The target was superoxide dismutase [Cu-Zn].

Target sequence: MRKIILSSLLVASFSLGANLEIFDPKAQDEYLIINMEILDKNANKNAGEVVAIQTPYGVAFYPNLQGLESGIHGFHIHENADCGATDKGLGMKAGGHWDPEKTDAHSSPWDDKGHKGDLPPLYVEKDGKANNPVLAPKIKTLDELKNHALMIHFGGDNHSDHPTVLGGGGARMACGVIK

Starting minibinder sequence: MKKEDIERMVRALKSQKERGYSPEDMLEYVLGQFKDAKDLEKFLKSFKSRKEAEDFIHDKPSDKIEKFLKEKFAR

This is the structural model for those sequences.
């Protein structure tokens, strides 16, 4: 009659008595999956994914990433849906920060004086993992994200073009095309 | 700059070089790590040209770069 002999009653009891699942952005009615790759001259490496969901307060980004440099990193939507390299560097086919309002400035993600694509920075833990969500209040719908690229920079973001332009993010560490 | 921030920066530079980033990209990353305009100016004045700074950051061994940054900017 019963086909399963529980050899690990403690493990089975633990499994039955616990719901340890965190919030799952993929359980929402609509979401986008952005596959992220760590940029490399020879072959990019899978970094995991970022799931984007629409909320009443803007688009929220739920990273599940690994293999990144630790610290606080510039995190931006770039104009072109192309993570390829040019002769100027890795990830440069993505172009600049997405700026449909032509502000021509880098600012905070919660004012209209800077690029629409400027997101709150991404936190990466000491072990190279990123799992902390980021809310982008200037981006209202998932459709706005399509045909752009999501970029993680080696540097941080001070929400200013000073003392260094574009918040100081600099070189592009990881990229994902948003379809 | 804190010593930990310099150490993290040097690890990132090593990673960038191994991944094939250009000297221009690597210098841009370094410049972006300065939160104080006075420190940024001090860094730039350490070199005769942008090219010299690019070559230093790209070509020198990590321990030489770290020593330079710690001696001039660690607090």
């Amino acid at each position: 009659m019963r086909k399963i002999i529980l050899s690990s009653l403690l493990v089975a009891s633990f499994s039955l008595g616990a719901n340890l699942e965190i919030f799952d952005p993929k359980a929402q009615d609509e979401y986008l999956i952005i596959n992220m790759e760590i940029l490399d001259k020879n072959a990019n490496k899978n970094a995991g994914e970022v799931v984007a969901i629409q909320t009443p307060y803007g688009v929220a980004f739920y990273p599940n990433l690994q293999g990144l440099e630790s610290g606080i990193h510039g995190f931006h939507i770039h104009e072109n849906a192309d993570c390829g390299a040019t002769d100027k560097g890795l990830g440069m086919k993505a172009g600049g920060h997405w700026d449909p309002e032509k502000t021509d400035a880098h600012s905070s993600p919660w004012d209209d004086k800077g690029h629409k694509g400027d997101l709150p920075p991404l936190y990466v833990e000491k072990d190279g993992k990123a799992n902390n969500p980021v809310l982008a209040p200037k981006i209202k719908t998932l459709d706005e994200l399509k045909n752009h690229a999501l970029m993680i920079h080696f540097g941080g973001d001070n929400h200013s073009d000073h003392p260094t332009v574009l918040g100081g993010g600099g070189a592009r560490m990881a990229c994902g095309v948003i379809k | 700059m804190k010593k930990e921030d310099i150490e993290r920066m040097v690890r990132a530079l090593k990673s960038q070089k191994e991944r094939g980033y250009s000297p221009e990209d690597m210098l841009e990353y370094v410049l972006g790590q300065f939160k104080d305009a006075k420190d940024l100016e001090k860094f730039l004045k350490s070199f005769k040209s942008r090219k010299e700074a690019e070559d230093f950051i790209h070509d020198k061994p990590s321990d030489k770069i770290e020593k330079f940054l710690k001696e001039k900017f660690a607090r």

All structures and outcomes described here were predicted by computation, and none was tested experimentally.

## Gln16 to Phe

The Gln16 to Phe variant was set against the starting design, which served as the first template, and its predicted binding was inferior. In the template, Gln16 on the binder's first helix lay against the target's Phe154. A second aromatic ring might seem a natural partner there, but the variant could not be placed reliably on the target, possibly because the site suited a slimmer, more flexible side chain. Gln16 was kept.

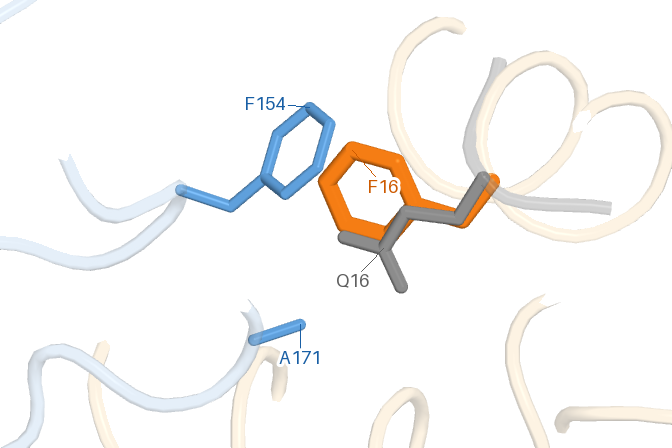
Gln16 to Phe beside the target's Phe154 and Ala171, with the old side chain in gray, the new one in orange and target residues in blue. Only one of the repeated predictions is pictured each time, with dashes for its possible hydrogen bonds; only those that persist from model to model count as bonds in the text.

## Arg19 to Pro

When the Arg19 to Pro variant was assessed, it was predicted to bind far less strongly than the template. Arg19, in the binder's first helix, rested against the target's Asp40 and shared a backbone-to-backbone hydrogen bond with the target's Lys41. The variant had no dependable binding mode and was set aside. Proline lacks an amide hydrogen and restricts the main chain, so it may have distorted the helix end that made this bond.

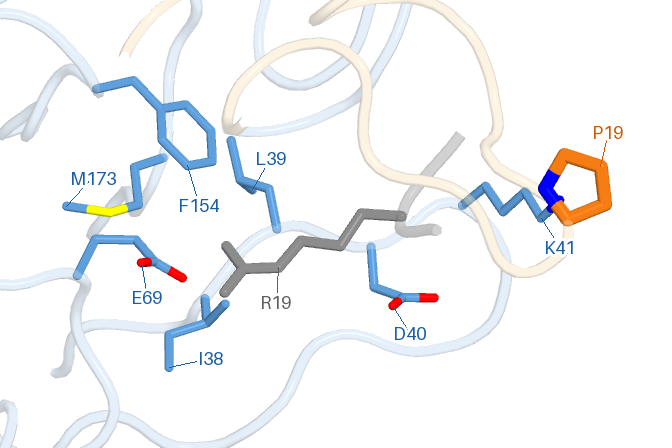
Arg19 to Pro, overlaid on the template's pose, with the target's Ile38, Asp40, Lys41 and Glu69.

## Gly20 to Ala

Gly20 to Ala yielded a looser predicted binder. Gly20 sat in the loop after the binder's first helix and only grazed the target's Lys41, yet adding a methyl group left the position of the whole binder uncertain. The glycine, which was retained, probably mattered for the turn it allowed or the space it left.

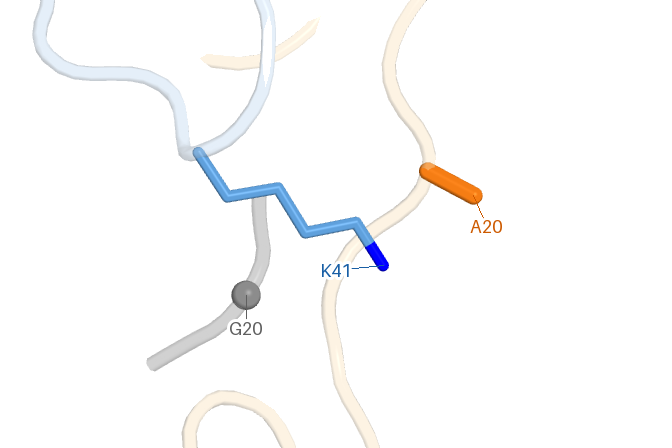
Gly20 to Ala, overlaid on the template's pose, near the target's Lys41.

## Gly20 to Asp

Compared with the template, the Gly20 to Asp variant was far inferior in predicted binding. A carboxylate could in principle have paired with the target's Lys41, which glycine merely brushed, but no well-defined complex emerged. Any attraction between the charges was apparently outweighed by the cost of a side chain in this loop.

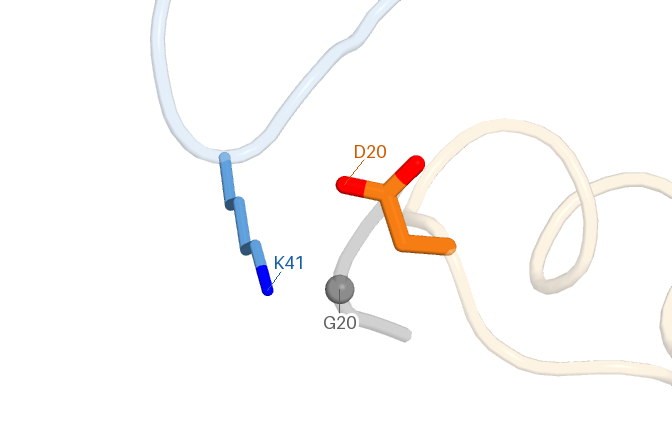
Gly20 to Asp, superimposed on the template's pose, beside the target's Lys41.

## Gly20 to Phe

The Gly20 to Phe variant was computed to bind much less strongly than the template. Its placement was too uncertain to show whether the ring reached the target's Lys41. With small, acidic and aromatic replacements all disfavored, a need for glycine's backbone freedom or minimal size seemed the likeliest explanation.

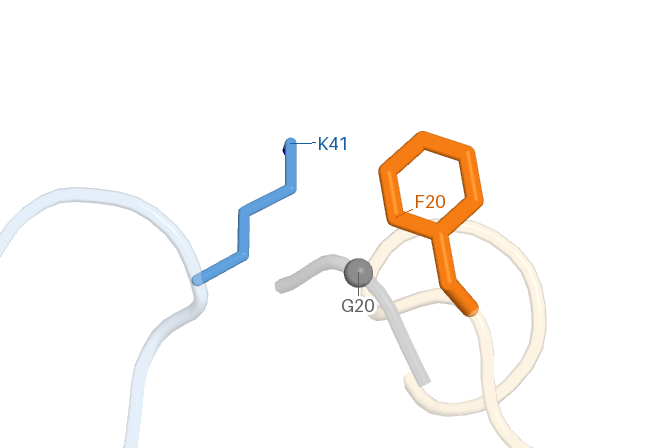
Gly20 to Phe, shown with the target's Lys41.

## Ser15 to Asn

Ser15 to Asn, in the first helix, gave a binder about equivalent to the template in predicted affinity. Serine made only glancing contact with the target's Glu69 and Phe154, whereas asparagine formed a hydrogen bond to Glu69. The bond brought no clear advantage, perhaps because both partners had to give up similar bonds to water. The template kept Ser15.

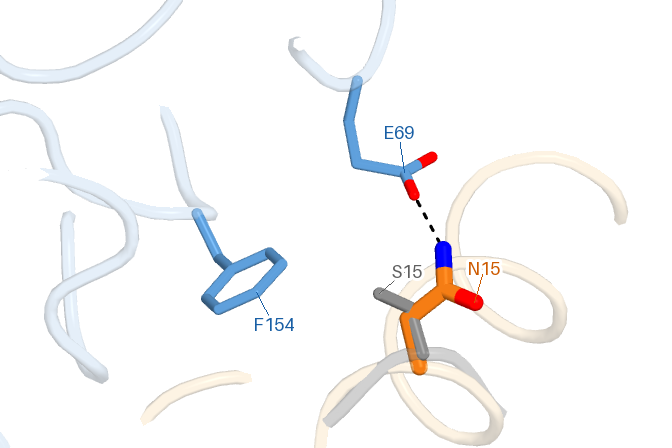
Ser15 to Asn, with the target's Glu69 and Phe154.

## Arg19 to Tyr

Set against the template, the Arg19 to Tyr variant showed inferior predicted binding. Arginine's contacts with the target's Asp40 and Lys41 gave way to a poorly determined complex. Tyrosine has an ordinary backbone, unlike proline, so this result suggested that the length, flexibility or positive charge of arginine also counted. Arg19 stayed.

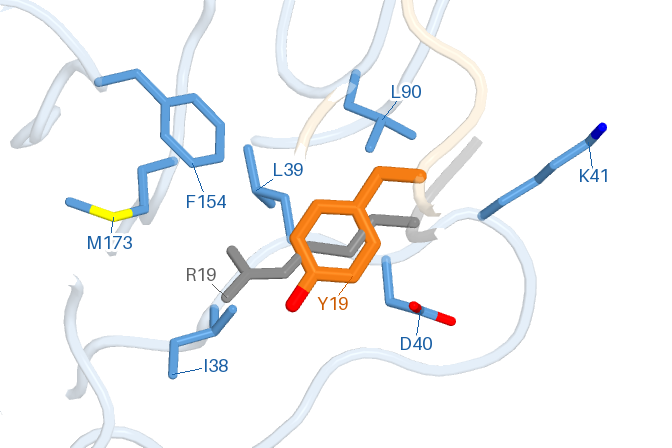
Arg19 to Tyr among target residues including Ile38, Leu39, Asp40 and Lys41.

## Leu40 to Ile

The Leu40 to Ile variant was predicted to bind more strongly than the template. From the binder's third helix, leucine just reached the target's Pro163 and Thr164, while isoleucine settled against Pro163. Since the two side chains are isomers, the gain probably came from shape, with branching nearer the backbone presenting a better surface to the proline ring. This variant became the template.

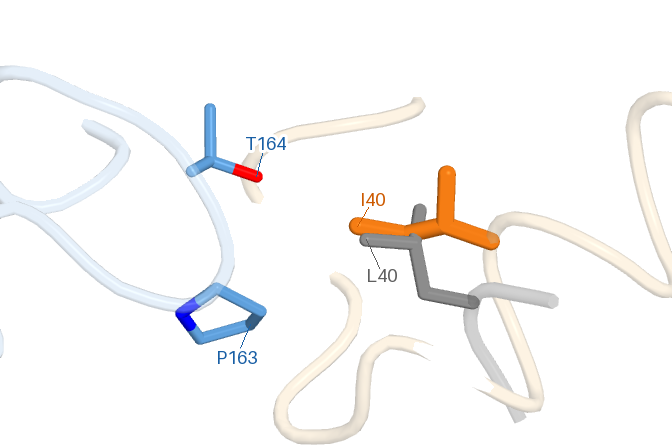
Leu40 to Ile beside the target's Pro163 and Thr164.

## Ser22 to Thr

Ser22 to Thr, applied to the new template, yielded a tighter predicted binder. Serine, in the loop between the first two helices, lightly touched the target's Lys88, and threonine made no persistent contact with the target. The contacts therefore did not explain the gain, although an effect on the loop's conformation was possible. Thr22 was carried forward with Ile40.

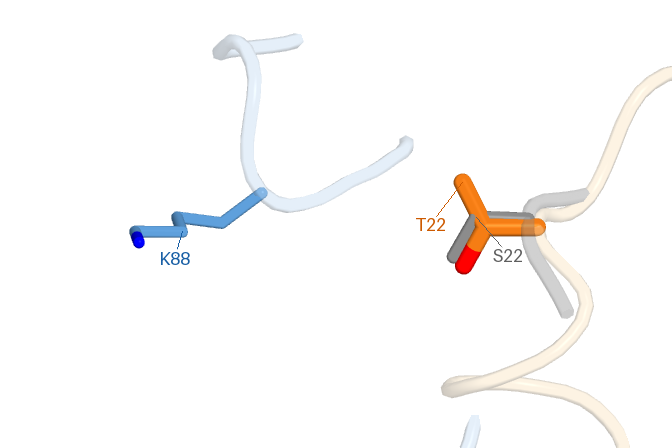
Ser22 to Thr, shown with the target's Lys88.

## Ile40 to Met

The Ile40 to Met variant was compared with the template, and its modelled binding was inferior. Isoleucine's close fit against the target's Pro163 was replaced by marginal contact with Pro163 and Thr164, much as had been seen with leucine. Hydrophobic character alone seemed insufficient here, and the more rigid, beta-branched Ile40 was retained.

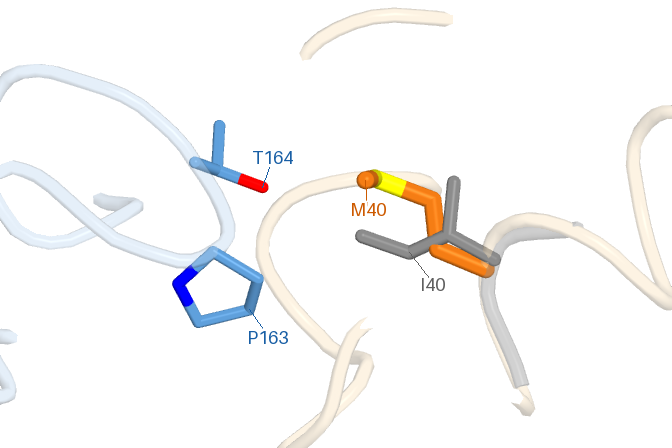
Ile40 to Met beside the target's Pro163 and Thr164.

## Ala12 to Tyr, Tyr21 to Asp and Gly32 to Thr

A variant combining Ala12 to Tyr, Tyr21 to Asp and Gly32 to Thr was predicted to bind far less strongly than the template. Before the change, the binder's Tyr21 had nestled among the target's Leu90, Phe154, Ala171 and Arg172 and hydrogen-bonded to the Arg172 backbone. The binder's Ala12 had lain against the same Phe154, and its Gly32, in the second helix, had skimmed the target's Thr164 and Gly168.

The variant had no reliable position on the target and was dropped. Removing a well-surrounded ring and adding bulk at two small residues could each have done harm, but their effects could not be separated.

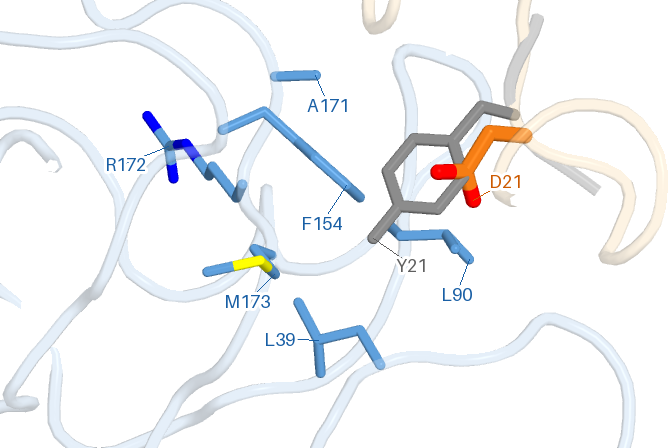
Tyr21 to Asp, overlaid on the template's pose, with the target's Leu90, Phe154, Ala171 and Arg172.

## Ser15 to Ile

Ser15 to Ile produced a tighter binder in the predictions. Whereas serine in this template only brushed the target's Glu69, isoleucine pressed against both Glu69 and Phe154, and the binder's Arg11 gained a salt bridge to that glutamate. Taken with the neutral result for asparagine, this suggested that position 15 benefited more from nonpolar surface beside the target's ring than from a hydrogen bond. Ile15 entered the template.

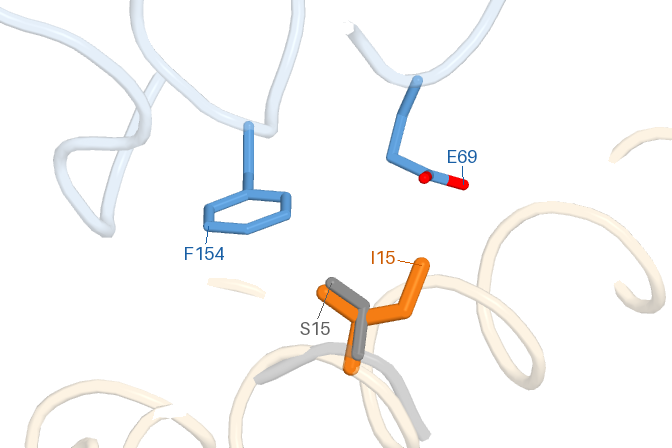
Ser15 to Ile, with the target's Glu69 and Phe154.

## Tyr21 to His

The Tyr21 to His variant was set against the template, and its predicted binding was essentially indistinguishable. Histidine preserved the contacts with the target's Leu90, Phe154, Ala171 and Arg172, but not the hydrogen bond to the Arg172 backbone. The salt bridge from the binder's Arg11 to the target's Glu69 also disappeared. Filling this site with a ring thus appeared to matter more than either polar interaction. The template was left unchanged.

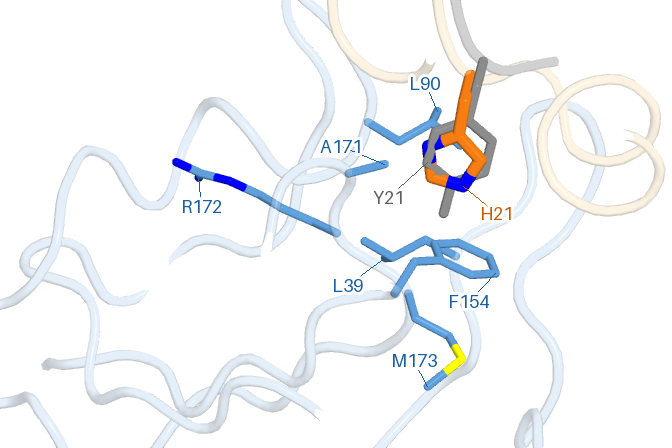
Tyr21 to His among target residues including Leu90, Phe154, Ala171 and Arg172.

## Ala12 to Asn, Tyr21 to His and Val30 to Ala

With Ala12 to Asn, Tyr21 to His and Val30 to Ala together, the variant was computed to bind more strongly than the template. Asn12 lay against the target's Phe154 as alanine had, His21 kept tyrosine's neighbors without its hydrogen bond, and position 30 in the second helix had no lasting target contact before or after. Elsewhere, the binder's Gln16 came to rest on the target's Ala171, and the salt bridge to the target's Glu69 passed from the binder's Arg11 to its Arg19.

These shifts suggested a small reseating of the first helix. Histidine alone had been neutral, so the gain presumably involved at least one of the other substitutions, but neither could be singled out. All three were carried forward.

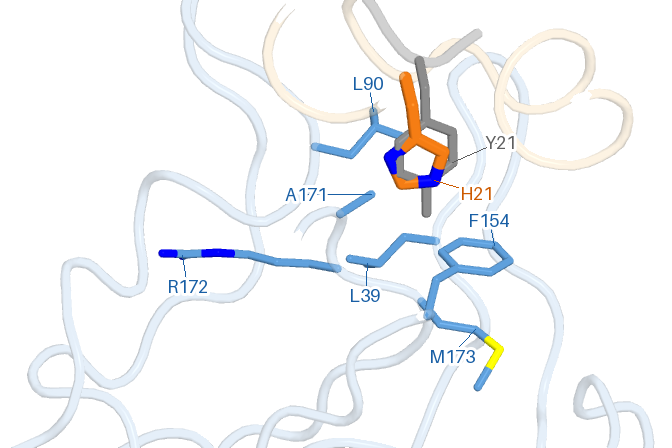
Tyr21 to His within the triple variant, with the target's Leu90, Phe154, Ala171 and Arg172.

## Gly20 to Glu

Gly20 to Glu, applied to this template, yielded a much looser predicted binder. Glycine had made light contact with the target's Lys41 and Leu90, and with glutamate no trustworthy arrangement of the complex was obtained. The longer acid fared poorly, as aspartate had, which again pointed to a loop intolerant of side chains at this position. Gly20 remained.

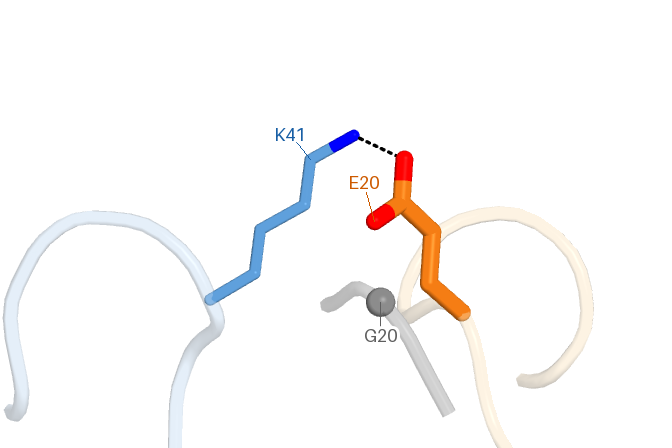
Gly20 to Glu near the target's Lys41.

## Asp25 to Tyr

Against the template, the Asp25 to Tyr variant was far inferior in modelled binding. Asp25, in the binder's second helix, sat against the target's Ala171, while the variant could not be positioned with any certainty. A large ring may have crowded this close approach, although loss of the charge could also have contributed. Asp25 was kept.

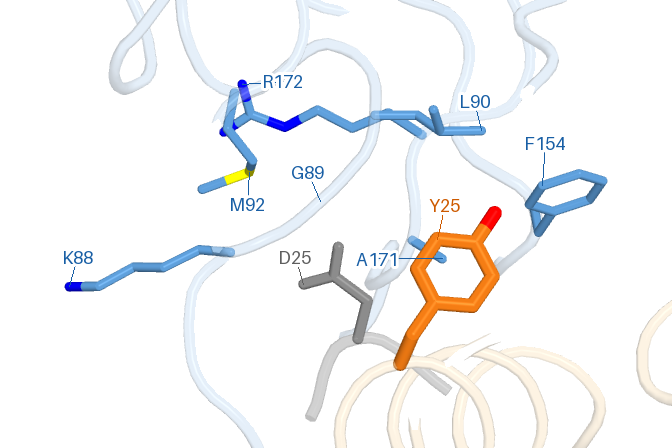
Asp25 to Tyr among target residues including Lys88, Leu90, Ala171 and Arg172.

## His21 to Asp

The His21 to Asp variant was predicted to bind less strongly than the template. Histidine had fitted against the target's Leu90, Phe154, Ala171 and Arg172, but aspartate only grazed Leu90 and Ala171. The binder's Arg19 also rearranged, leaving the target's Ile38 and Glu69 for contact with Leu90 and a hydrogen bond to the Leu39 backbone, while the binder's Arg11 recovered its salt bridge to Glu69.

These new interactions evidently did not compensate. A short, charged side chain was probably a poor substitute for a ring in such largely nonpolar surroundings, and His21 was retained.

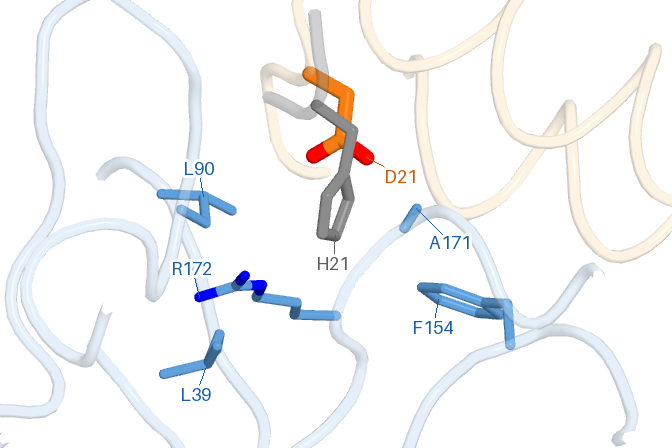
His21 to Asp, with the target's Leu39, Leu90, Phe154, Ala171 and Arg172.

## Gln16 to Trp, Asp25 to Phe and Glu28 to Leu

Gln16 to Trp, Asp25 to Phe and Glu28 to Leu together yielded a far looser predicted binder. In the template, Gln16 lay against the target's Phe154 and Ala171, the binder's Asp25 also met Ala171, and its Glu28 skirted the target's Gly168 and Gly170. The more hydrophobic variant had no well-defined binding mode and was rejected. Crowding would agree with the earlier aromatic substitutions at positions 16 and 25, but the loss could not be assigned to any one change.

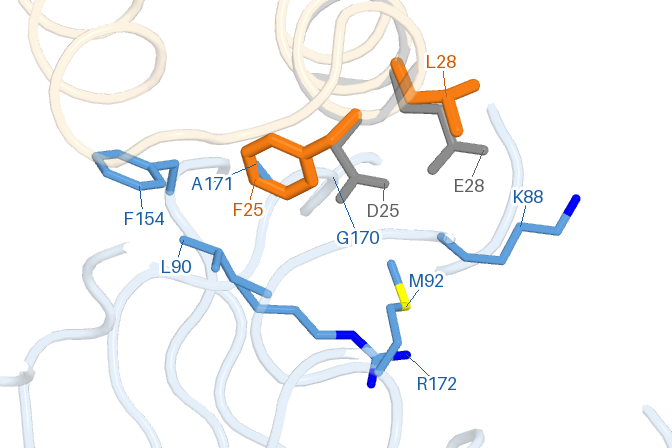
Asp25 to Phe and Glu28 to Leu, overlaid on the template's pose, with target residues including Leu90, Gly170 and Ala171.

## The best design and what the predictions favored

The best design carried Ala12 to Asn, Ser15 to Ile, Tyr21 to His, Ser22 to Thr, Val30 to Ala and Leu40 to Ile. Its predicted binding was far better than that of the starting design, and its interface was modelled with confidence.

Final sequence: MKKEDIERMVRNLKIQKERGHTPEDMLEYALGQFKDAKDIEKFLKSFKSRKEAEDFIHDKPSDKIEKFLKEKFAR

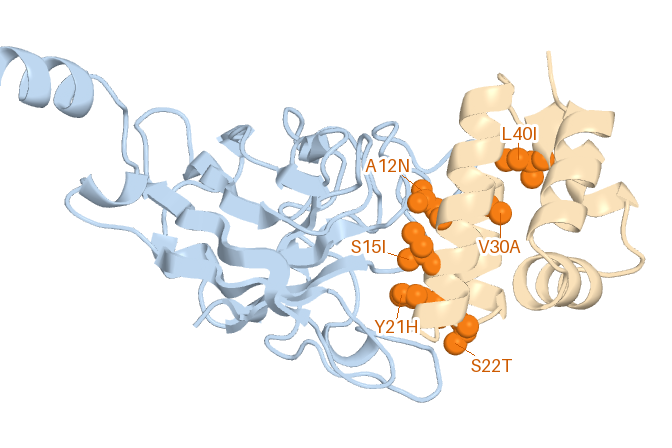
The whole final complex, with the target in pale blue, the binder in pale orange and side chains that differ from the start as orange spheres.

The predictions favored a binder that surrounded the target's Phe154, here with Asn12, Ile15, Gln16, His21 and Tyr29. Binder position 15 did best with a branched hydrophobic side chain. Position 21 called for a ring against the target's Leu90, Phe154, Ala171 and Arg172, with histidine and tyrosine about equal. Arginine was preferred at position 19, where it met the target's Ile38 and Asp40, paired with Glu69 and bonded through its backbone to Lys41. At binder position 40, isoleucine suited the target's Pro163 better than leucine or methionine, and threonine was favored over serine at position 22 despite having no steady contact.

The changes to avoid were replacement of the binder's Gly20, proline or tyrosine at position 19, aspartate at position 21, and bulky aromatics in place of Gln16 or Asp25. Overall, the predictions favored closely fitting side chains around a glycine-containing loop, while an extra hydrogen bond or added hydrophobic bulk was not enough by itself.